User: The target is a phosphohydrolase from Rhodospirillales: MNEHARAYPGRPFVGVGVVVFRQSDVLLTKRGKQPRLNSWSIPGGAQEIGETIEEAACREVLEETNVRIKNLGLIDVINSINHDDNNRVKFHYTLVDFVANWKSGEIVAGDDAADARWVSLSELADYKLRPLTLNVIRSANKFRKSSSFELRERSNTIL

The starting design is a 66-residue minibinder: ELREILEKYKNTDDAEYIAEWIKELYQYFGRKEYEEAYELAKEIFEKAGNPELFERVEEILKRLLR

Computed backbone of the complex, before any changes:
């Protein structure tokens, strides 16, 4: 949506971000709107009223890329607070980041995304990703390789 | 991760990306990570024969951190 829809809010928003793996590749989306038009990141967006954060994660990935996901794992919760030039809070998000596996669907970039791709971990540096995005992708890769993630995969149906 | 990114872009003409990258380290990870990135960028760009890139990055950072 436009900048004014989420600027200077009366309360924080909850946003989600999802590191989606298909084998060793990560799903990236290219932003189709300002701010940061044409920049790459992981799929995500704001939680809507009535959704769990997991439902928001699945919805955003589907809307932006046509990909369906499974085996969501919680990686981190991050404060994202951005000030304007007068030191007033312009944007305030609590970001909930997930790792997930590709379940089905072939990429069709949609909604707010101008493009979407599967990108190998070795190629991430080519995409000028923000430090926070790189950090969450690395954390997700570490998380998914732990025995705890592998064991929880089968029980992640209860939410 | 930090060194890898800076090495990847040591000959770039996109000083804005590097400066924004370093500034965001301060915002999300803290002063220590910012200072390490700043000094590492200086080291890497100088060794690559591109001290002008670091000078541009430094100028941009001064504006961004005002």
């Amino acid at each position: 949506m436009n900048e004014h829809a989420r600027a200077y809010p009366g309360r924080p928003f909850v946003g989600v971000g999802v590191v989606v793996f298909r084998q060793s590749d990560v799903l990236l989306t290219k932003r189709g709107k300002q701010p940061r038009l044409n920049s790459w990141s992981i799929p995500g967006g704001a939680q809507e009223i009535g959704e769990t954060i997991e439902e928001a994660a699945c919805r955003e990935v589907l809307e932006e890329t046509n990909v369906r996901i499974k085996n969501l794992g919680l990686i981190d919760v991050i404060n994202s607070i951005n000030h304007d030039d007068n030191n007033r809070v312009k944007f305030h998000y609590t970001l909930v980041d997930f790792v997930a596996n590709w379940k089905s669907g072939e990429i069709v970039a949609g909604d707010d995304a101008a493009d979407a791709r599967w990108v190998s971990l070795s190629e991430l540096a080519d995409y000028k990703l923000r430090p926070l995005t790189l950090n969450v992708i690395r954390s997700a890769n570490k998380f998914r390789k732990s025995s705890s993630f592998e064991l929880r995969e089968r029980s992640n149906t209860i939410l | 991760e930090l060194r890898e990114i800076l090495e990847k872009y040591k000959n770039t003409d996109d000083a804005e990306y590097i400066a924004e990258w370093i500034k965001e380290l301060y915002q999300y990870f803290g002063r220590k990570e910012y200072e390490e990135a700043y000094e590492l960028a200086k080291e890497i760009f100088e060794k690559a024969g591109n001290p002008e890139l670091f000078e541009r990055v430094e100028e941009i950072l001064k504006r961004l951190l005002r």

Where do they meet?

Expert: The binder's first two helices lie against the target's helix-and-loop stretch from Ala125 to Arg138, and the second also reaches a target strand around Ser80. All structures and binding changes here are computed, not measured in a laboratory. Each candidate is built from and compared with the reference, meaning the best design so far.

User: What does the binder swap p.Glu1Met do?

Expert: It is predicted to stabilize the complex and joins the reference. At the binder's N-terminus, Glu1 forms a salt bridge with target Arg138, whereas methionine rests against target Leu134. A flexible hydrophobic contact may be worth more here than a charge pair.

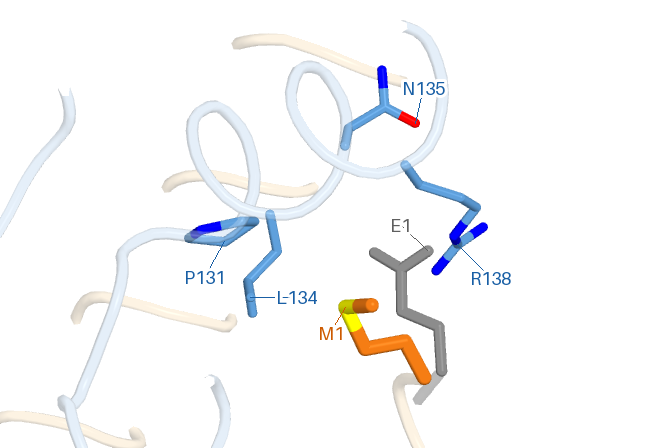
The p.Glu1Met swap, with the old side chain in gray, the new one in orange, and target residues including Leu134 and Arg138 in blue. Here and below, any dashes link polar atoms that lie close in one sampled model; the description keeps to bonds found in a majority of the models.

User: And p.Met1Ser?

Expert: Predicted binding is weaker, so Met1 stays. The candidate cannot be placed reliably on the target, but serine is probably too short and polar to replace methionine against target Leu134.

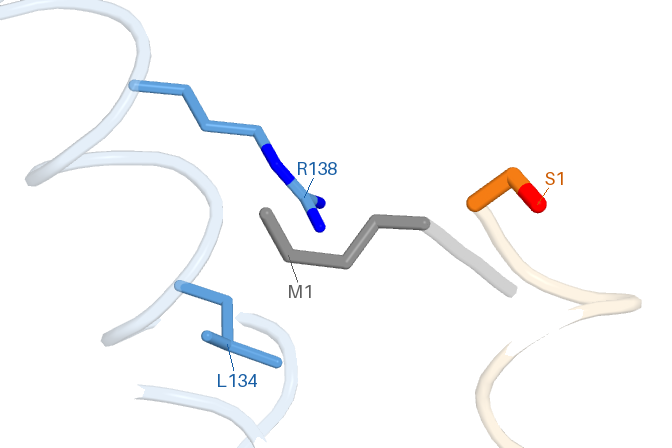
The p.Met1Ser swap beside target Leu134 and Arg138.

User: What about p.Leu25Trp, in helix 2?

Expert: Predicted affinity is lower. Leu25 sits against target Pro131, and with tryptophan the binding arrangement becomes uncertain. The large indole may not fit the space that leucine fills.

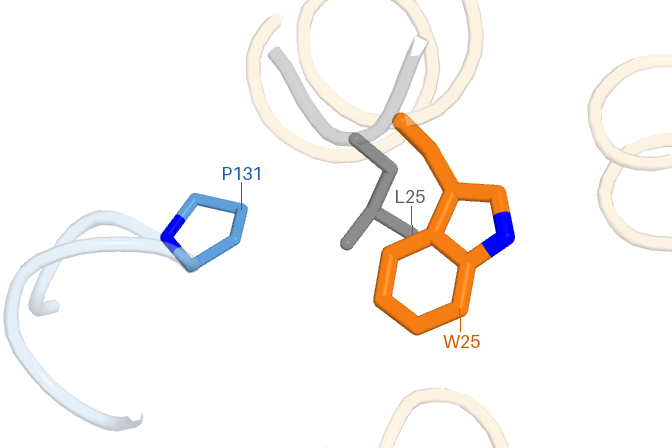
The p.Leu25Trp swap with target Pro131.

User: How does p.Glu20Ile fare, in the same helix?

Expert: Predicted binding is essentially unchanged, and the reference keeps Glu20. Glutamate has no consistent target partner, and isoleucine only grazes target Arg130, suggesting a position too peripheral for added hydrophobic surface to help.

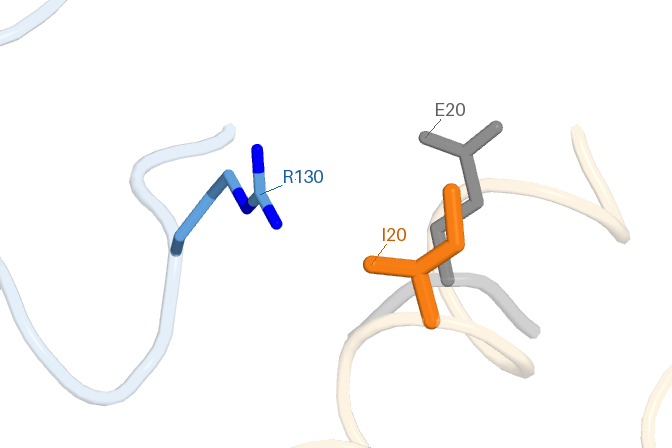
The p.Glu20Ile swap near target Arg130.

User: What happens with p.Tyr9Ser, in helix 1?

Expert: It is predicted to destabilize the complex greatly. Tyr9 hydrogen-bonds to the backbone of target Ala125 and lies against target Lys128. The candidate has no dependable placement, but serine presumably cannot carry its hydroxyl as far or replace the ring's packing.

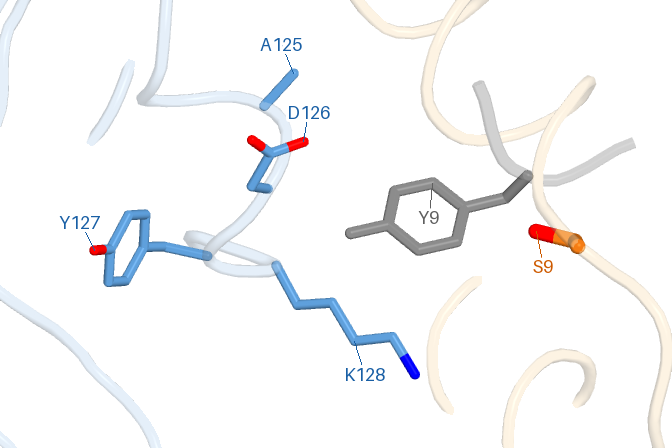
The p.Tyr9Ser swap with target Ala125 through Lys128.

User: And p.Met1Phe together with p.Asp14Ser?

Expert: The pair lowers predicted affinity. Phe1 keeps the contact with target Leu134 and adds Arg138, and binder Lys8 gains packing against target Ala125. However, the loop residue Asp14 gives up its salt bridge to target Lys128, which serine hardly reaches. That loss may outweigh the added packing, though neither swap is tested alone.

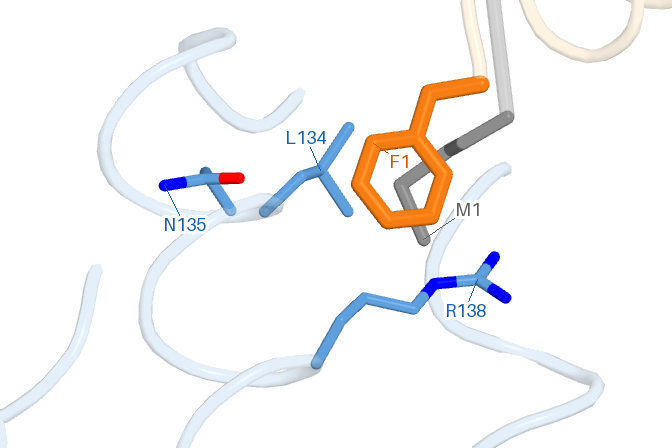
The p.Met1Phe swap with target Leu134, Asn135 and Arg138.

User: What if p.Met1Phe comes with p.Ile5Leu instead?

Expert: Predicted binding is weaker. In the reference, Met1 and helix 1's Ile5 share target Leu134, and Ile5 also touches target Ala125. Reshaping both could spoil that hydrophobic fit, but the new contacts are uncertain and neither swap can be singled out.

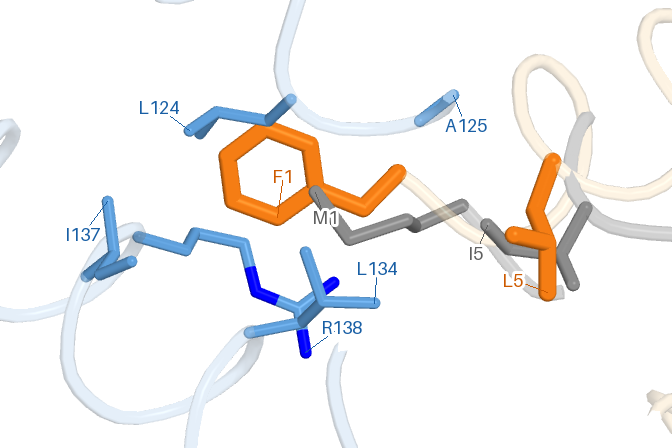
The p.Met1Phe and p.Ile5Leu swaps amid target residues including Ala125, Leu134 and Arg138.

User: How about p.Leu25Phe with p.Gln27Ala?

Expert: Predicted affinity is far lower. In the reference, Leu25 meets target Pro131 and Gln27 hydrogen-bonds to the backbone of target Ile81. No reliable arrangement emerges for the candidate. Alanine's side chain cannot make that bond, and phenylalanine may crowd the proline, so either could contribute.

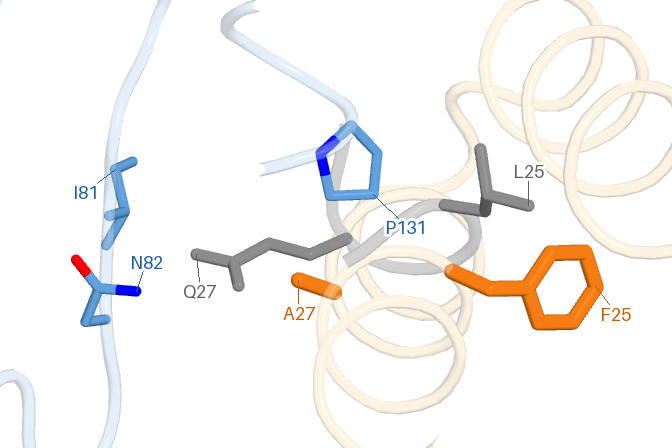
The p.Leu25Phe and p.Gln27Ala swaps with target Ile81, Asn82 and Pro131.

User: What do p.Phe29Val and p.Arg66Tyr do?

Expert: Together they are predicted to destabilize the complex severely. Phe29 in helix 2 leans on target Asn135, while the C-terminal Arg66 has no lasting target contact. Losing the phenyl ring's reach is a plausible cause, but the swaps are not separated and the candidate's placement is doubtful.

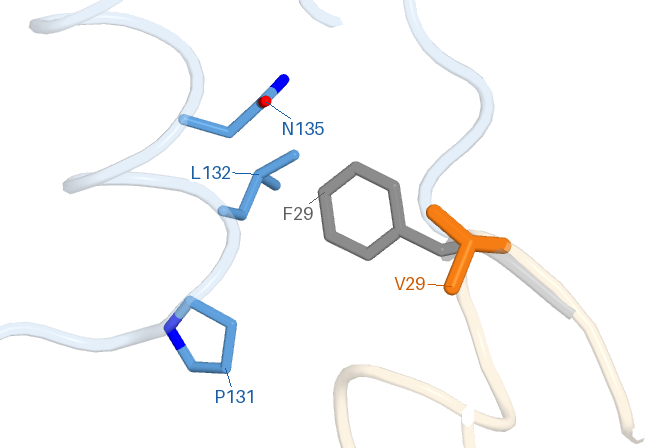
The p.Phe29Val swap, overlaid on the earlier design's pose, with target Pro131, Leu132 and Asn135.

User: And p.Asp14Ser with p.Tyr17Asn?

Expert: This candidate has weaker predicted binding. Both original residues engage target Lys128, Asp14 through charge and helix 2's Tyr17 through packing, and the tyrosine also hydrogen-bonds to the backbone of target Leu129. The new contacts are unresolved, but two small neutral replacements probably hold the lysine less well.

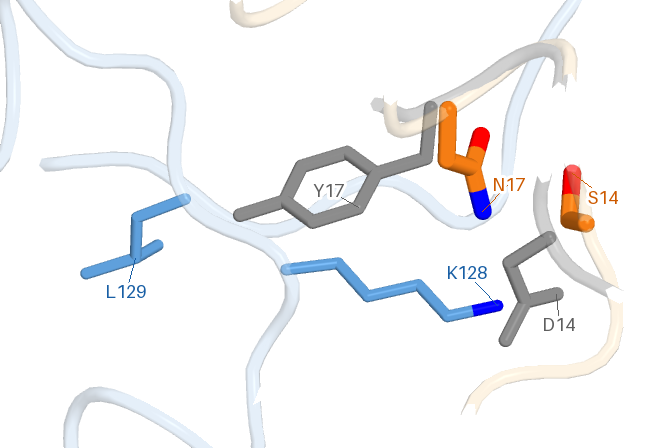
The p.Asp14Ser and p.Tyr17Asn swaps, superimposed on the earlier design's pose, with target Lys128 and Leu129.

User: What about p.Leu25Ile with p.Arg66Tyr?

Expert: Predicted affinity drops. Isoleucine touches target Pro131 just as leucine does, and neither residue at binder position 66 engages the target consistently. The contacts do not explain this result.

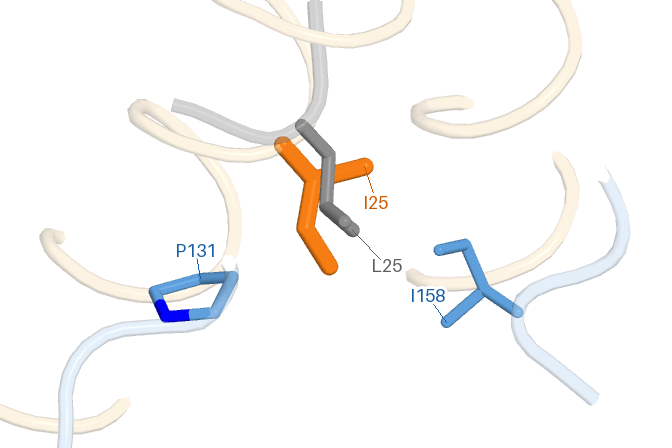
The p.Leu25Ile swap with target Pro131 and Ile158.

User: How does p.Tyr9His compare?

Expert: It is predicted to destabilize the complex, so the reference still carries only p.Glu1Met. The candidate's binding geometry is uncertain. Histidine offers a ring that might lie along target Lys128, but like serine it may fall short of tyrosine's bond to the target's Ala125 backbone.

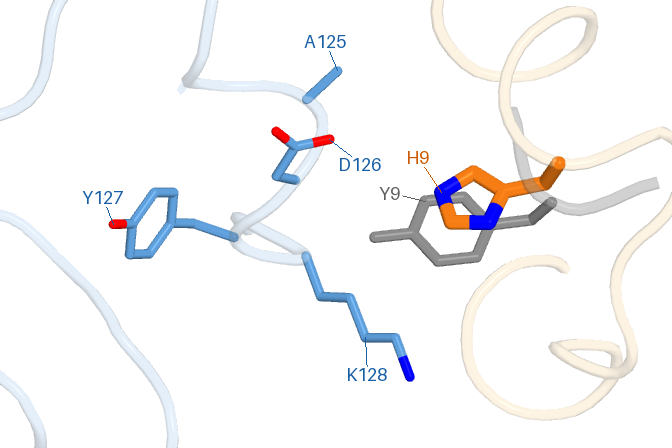
The p.Tyr9His swap beside target Ala125 through Lys128.

User: What comes of p.Tyr26Leu with p.Glu33Ala?

Expert: Predicted binding is stronger, and both swaps enter the reference. These positions, in helices 2 and 3 respectively, make no persistent target contact before or after, so the interface offers no explanation. An effect on the binder's own fold is possible, since leucine and alanine both suit helices, but neither can be credited alone.

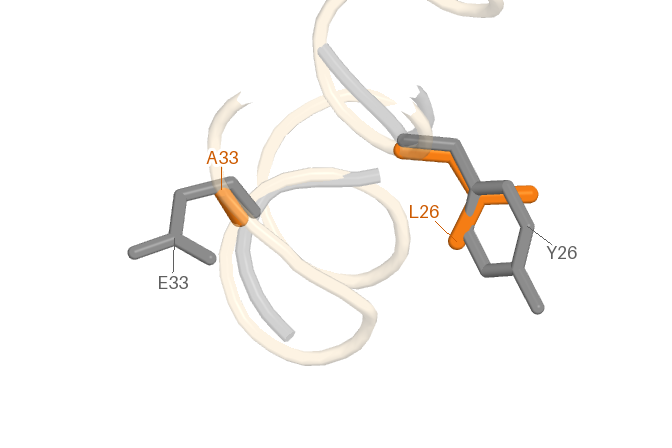
The p.Tyr26Leu and p.Glu33Ala swaps, with no target residue near enough to draw.

User: And p.Glu24Ser, in helix 2?

Expert: Predicted affinity falls sharply. Glu24 lies against target Arg130 and Pro131 and forms a salt bridge with the arginine, while serine keeps only the proline contact. Binder Trp21 also loses touch with target Arg130, and binder Tyr28 with target Ile78. The long acidic side chain may therefore both pair with the arginine and steady the surrounding packing.

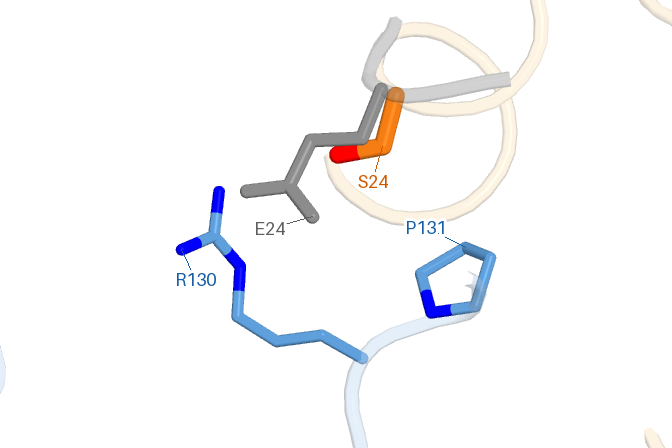
The p.Glu24Ser swap with target Arg130 and Pro131.

User: What does p.Trp21Phe do, a helical turn away?

Expert: It is predicted to stabilize the complex greatly, and the candidate becomes the reference. Phenylalanine retains tryptophan's packing against target Arg130, Pro131 and Leu134 but gives up its hydrogen bond to the backbone of target Leu129. Binder Asp14 also gains packing against target Lys128. The smaller ring may let the surfaces settle together well enough to outweigh the lost bond.

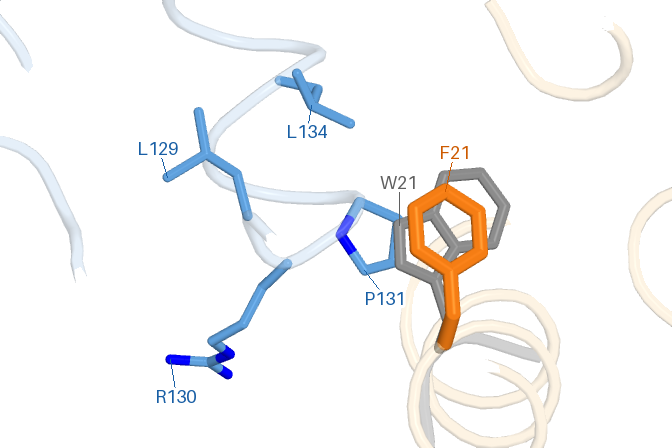
The p.Trp21Phe swap among target Leu129, Arg130, Pro131 and Leu134.

User: How about p.Lys8Ser with p.Tyr28Ile?

Expert: Predicted binding is much weaker. In helix 1, Lys8 touches target Ala125 and forms a salt bridge with Asp126, while serine offers only a hydrogen bond to that aspartate. In helix 2, Ile28 keeps tyrosine's contact with target Leu132 but loses its hydrogen bond to Ser80.

Although binder Tyr9 gains a bond to the backbone of target Lys128, binder Gln27 releases target Asn82, and binder Phe29 leaves target Pro131 and Leu132. The end of helix 2 seems to loosen, though each swap's share is unknown.

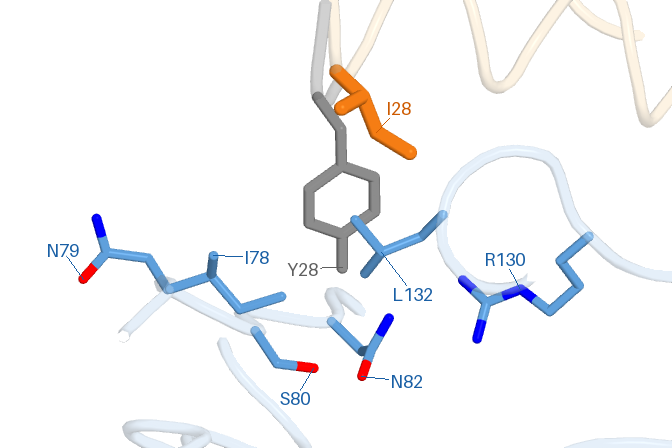
The p.Tyr28Ile swap with target residues including Ser80, Asn82 and Leu132.

User: And p.Tyr28Phe by itself?

Expert: Predicted affinity is about the same, so Tyr28 stays. Phenylalanine loses the hydrogen bond to target Ser80 but nestles against Ile78, Ser80 and Leu132, while binder Asp14 loses its packing against target Lys128. The hydroxyl appears dispensable when a ring fills this space.

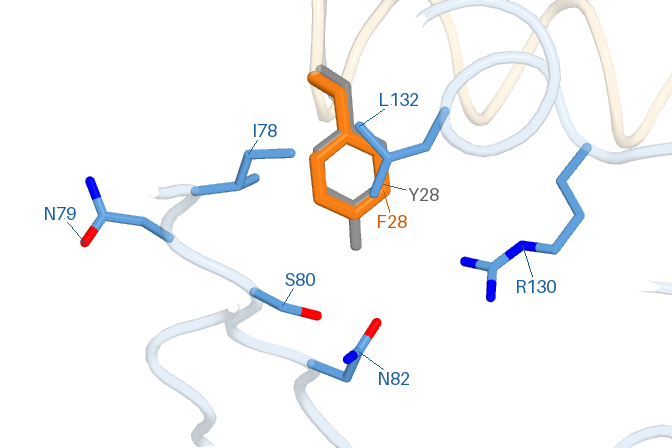
The p.Tyr28Phe swap with target residues including Ile78, Ser80 and Leu132.

User: What about p.Lys8Leu with p.Gln27Ile?

Expert: The pair is predicted to destabilize the complex and is not kept. Leu8 preserves packing against target Ala125 and Asp126 but cannot form the salt bridge. Ile27 gives up glutamine's hydrogen bond to target Asn82 and finds no steady partner, and binder Asp14 loses packing against target Lys128. Either missing polar interaction could matter.

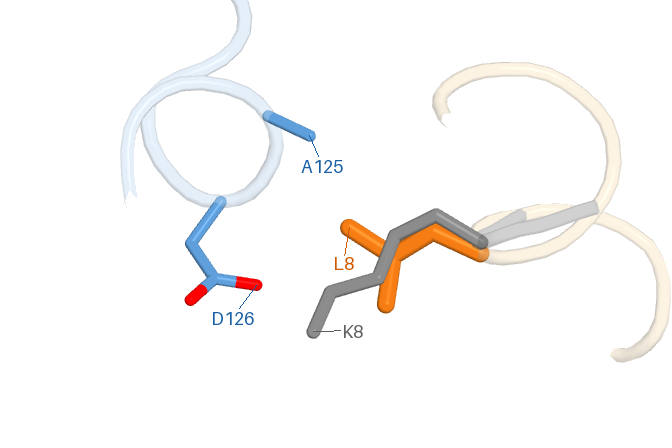
The p.Lys8Leu swap beside target Ala125 and Asp126.

User: Which design comes out best overall?

Expert: The one carrying p.Glu1Met, p.Trp21Phe, p.Tyr26Leu and p.Glu33Ala, whose predicted binding is far stronger than the starting design's and whose interface is modelled with confidence.

Its sequence is: MLREILEKYKNTDDAEYIAEFIKELLQYFGRKAYEEAYELAKEIFEKAGNPELFERVEEILKRLLR

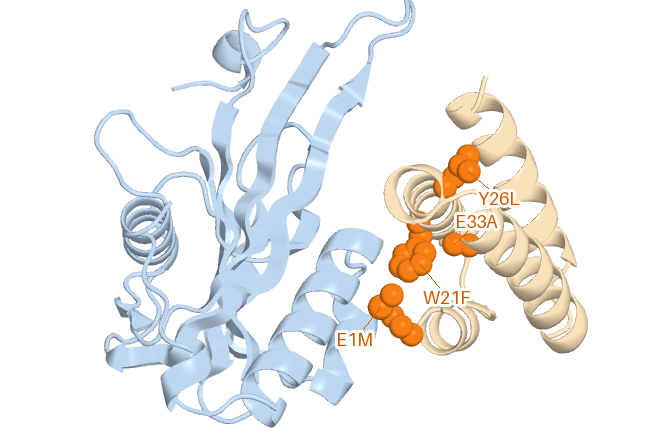
The whole final complex, with the target in pale blue, the binder in pale orange and the side chains that differ from the start as orange spheres.

User: So what does this target want from a binder?

Expert: The predictions favor well-fitted hydrophobic side chains around target Pro131 and Leu134, supplied by binder Met1, Ile5, Phe21, Leu25 and Phe29. Size appears to matter, since phenylalanine does much better than tryptophan at position 21 and leucine beats tryptophan at 25. Single swaps also support tyrosine at 9, reaching the backbone of target Ala125, and glutamate at 24, pairing with target Arg130. Position 28 accepts tyrosine or phenylalanine beside the target strand.

Paired swaps suggest, less firmly, keeping binder Lys8 opposite target Asp126, Asp14 and Tyr17 around target Lys128, and Gln27 bonded to the strand. The evidence for Ile5 and Phe29 is likewise paired, and Leu26 and Ala33 are favored together without any steady target contact. The predictions argue against shortening the side chains at 1, 9 or 24, adding bulk at 25, or giving up the salt bridges at 8, 14 and 24.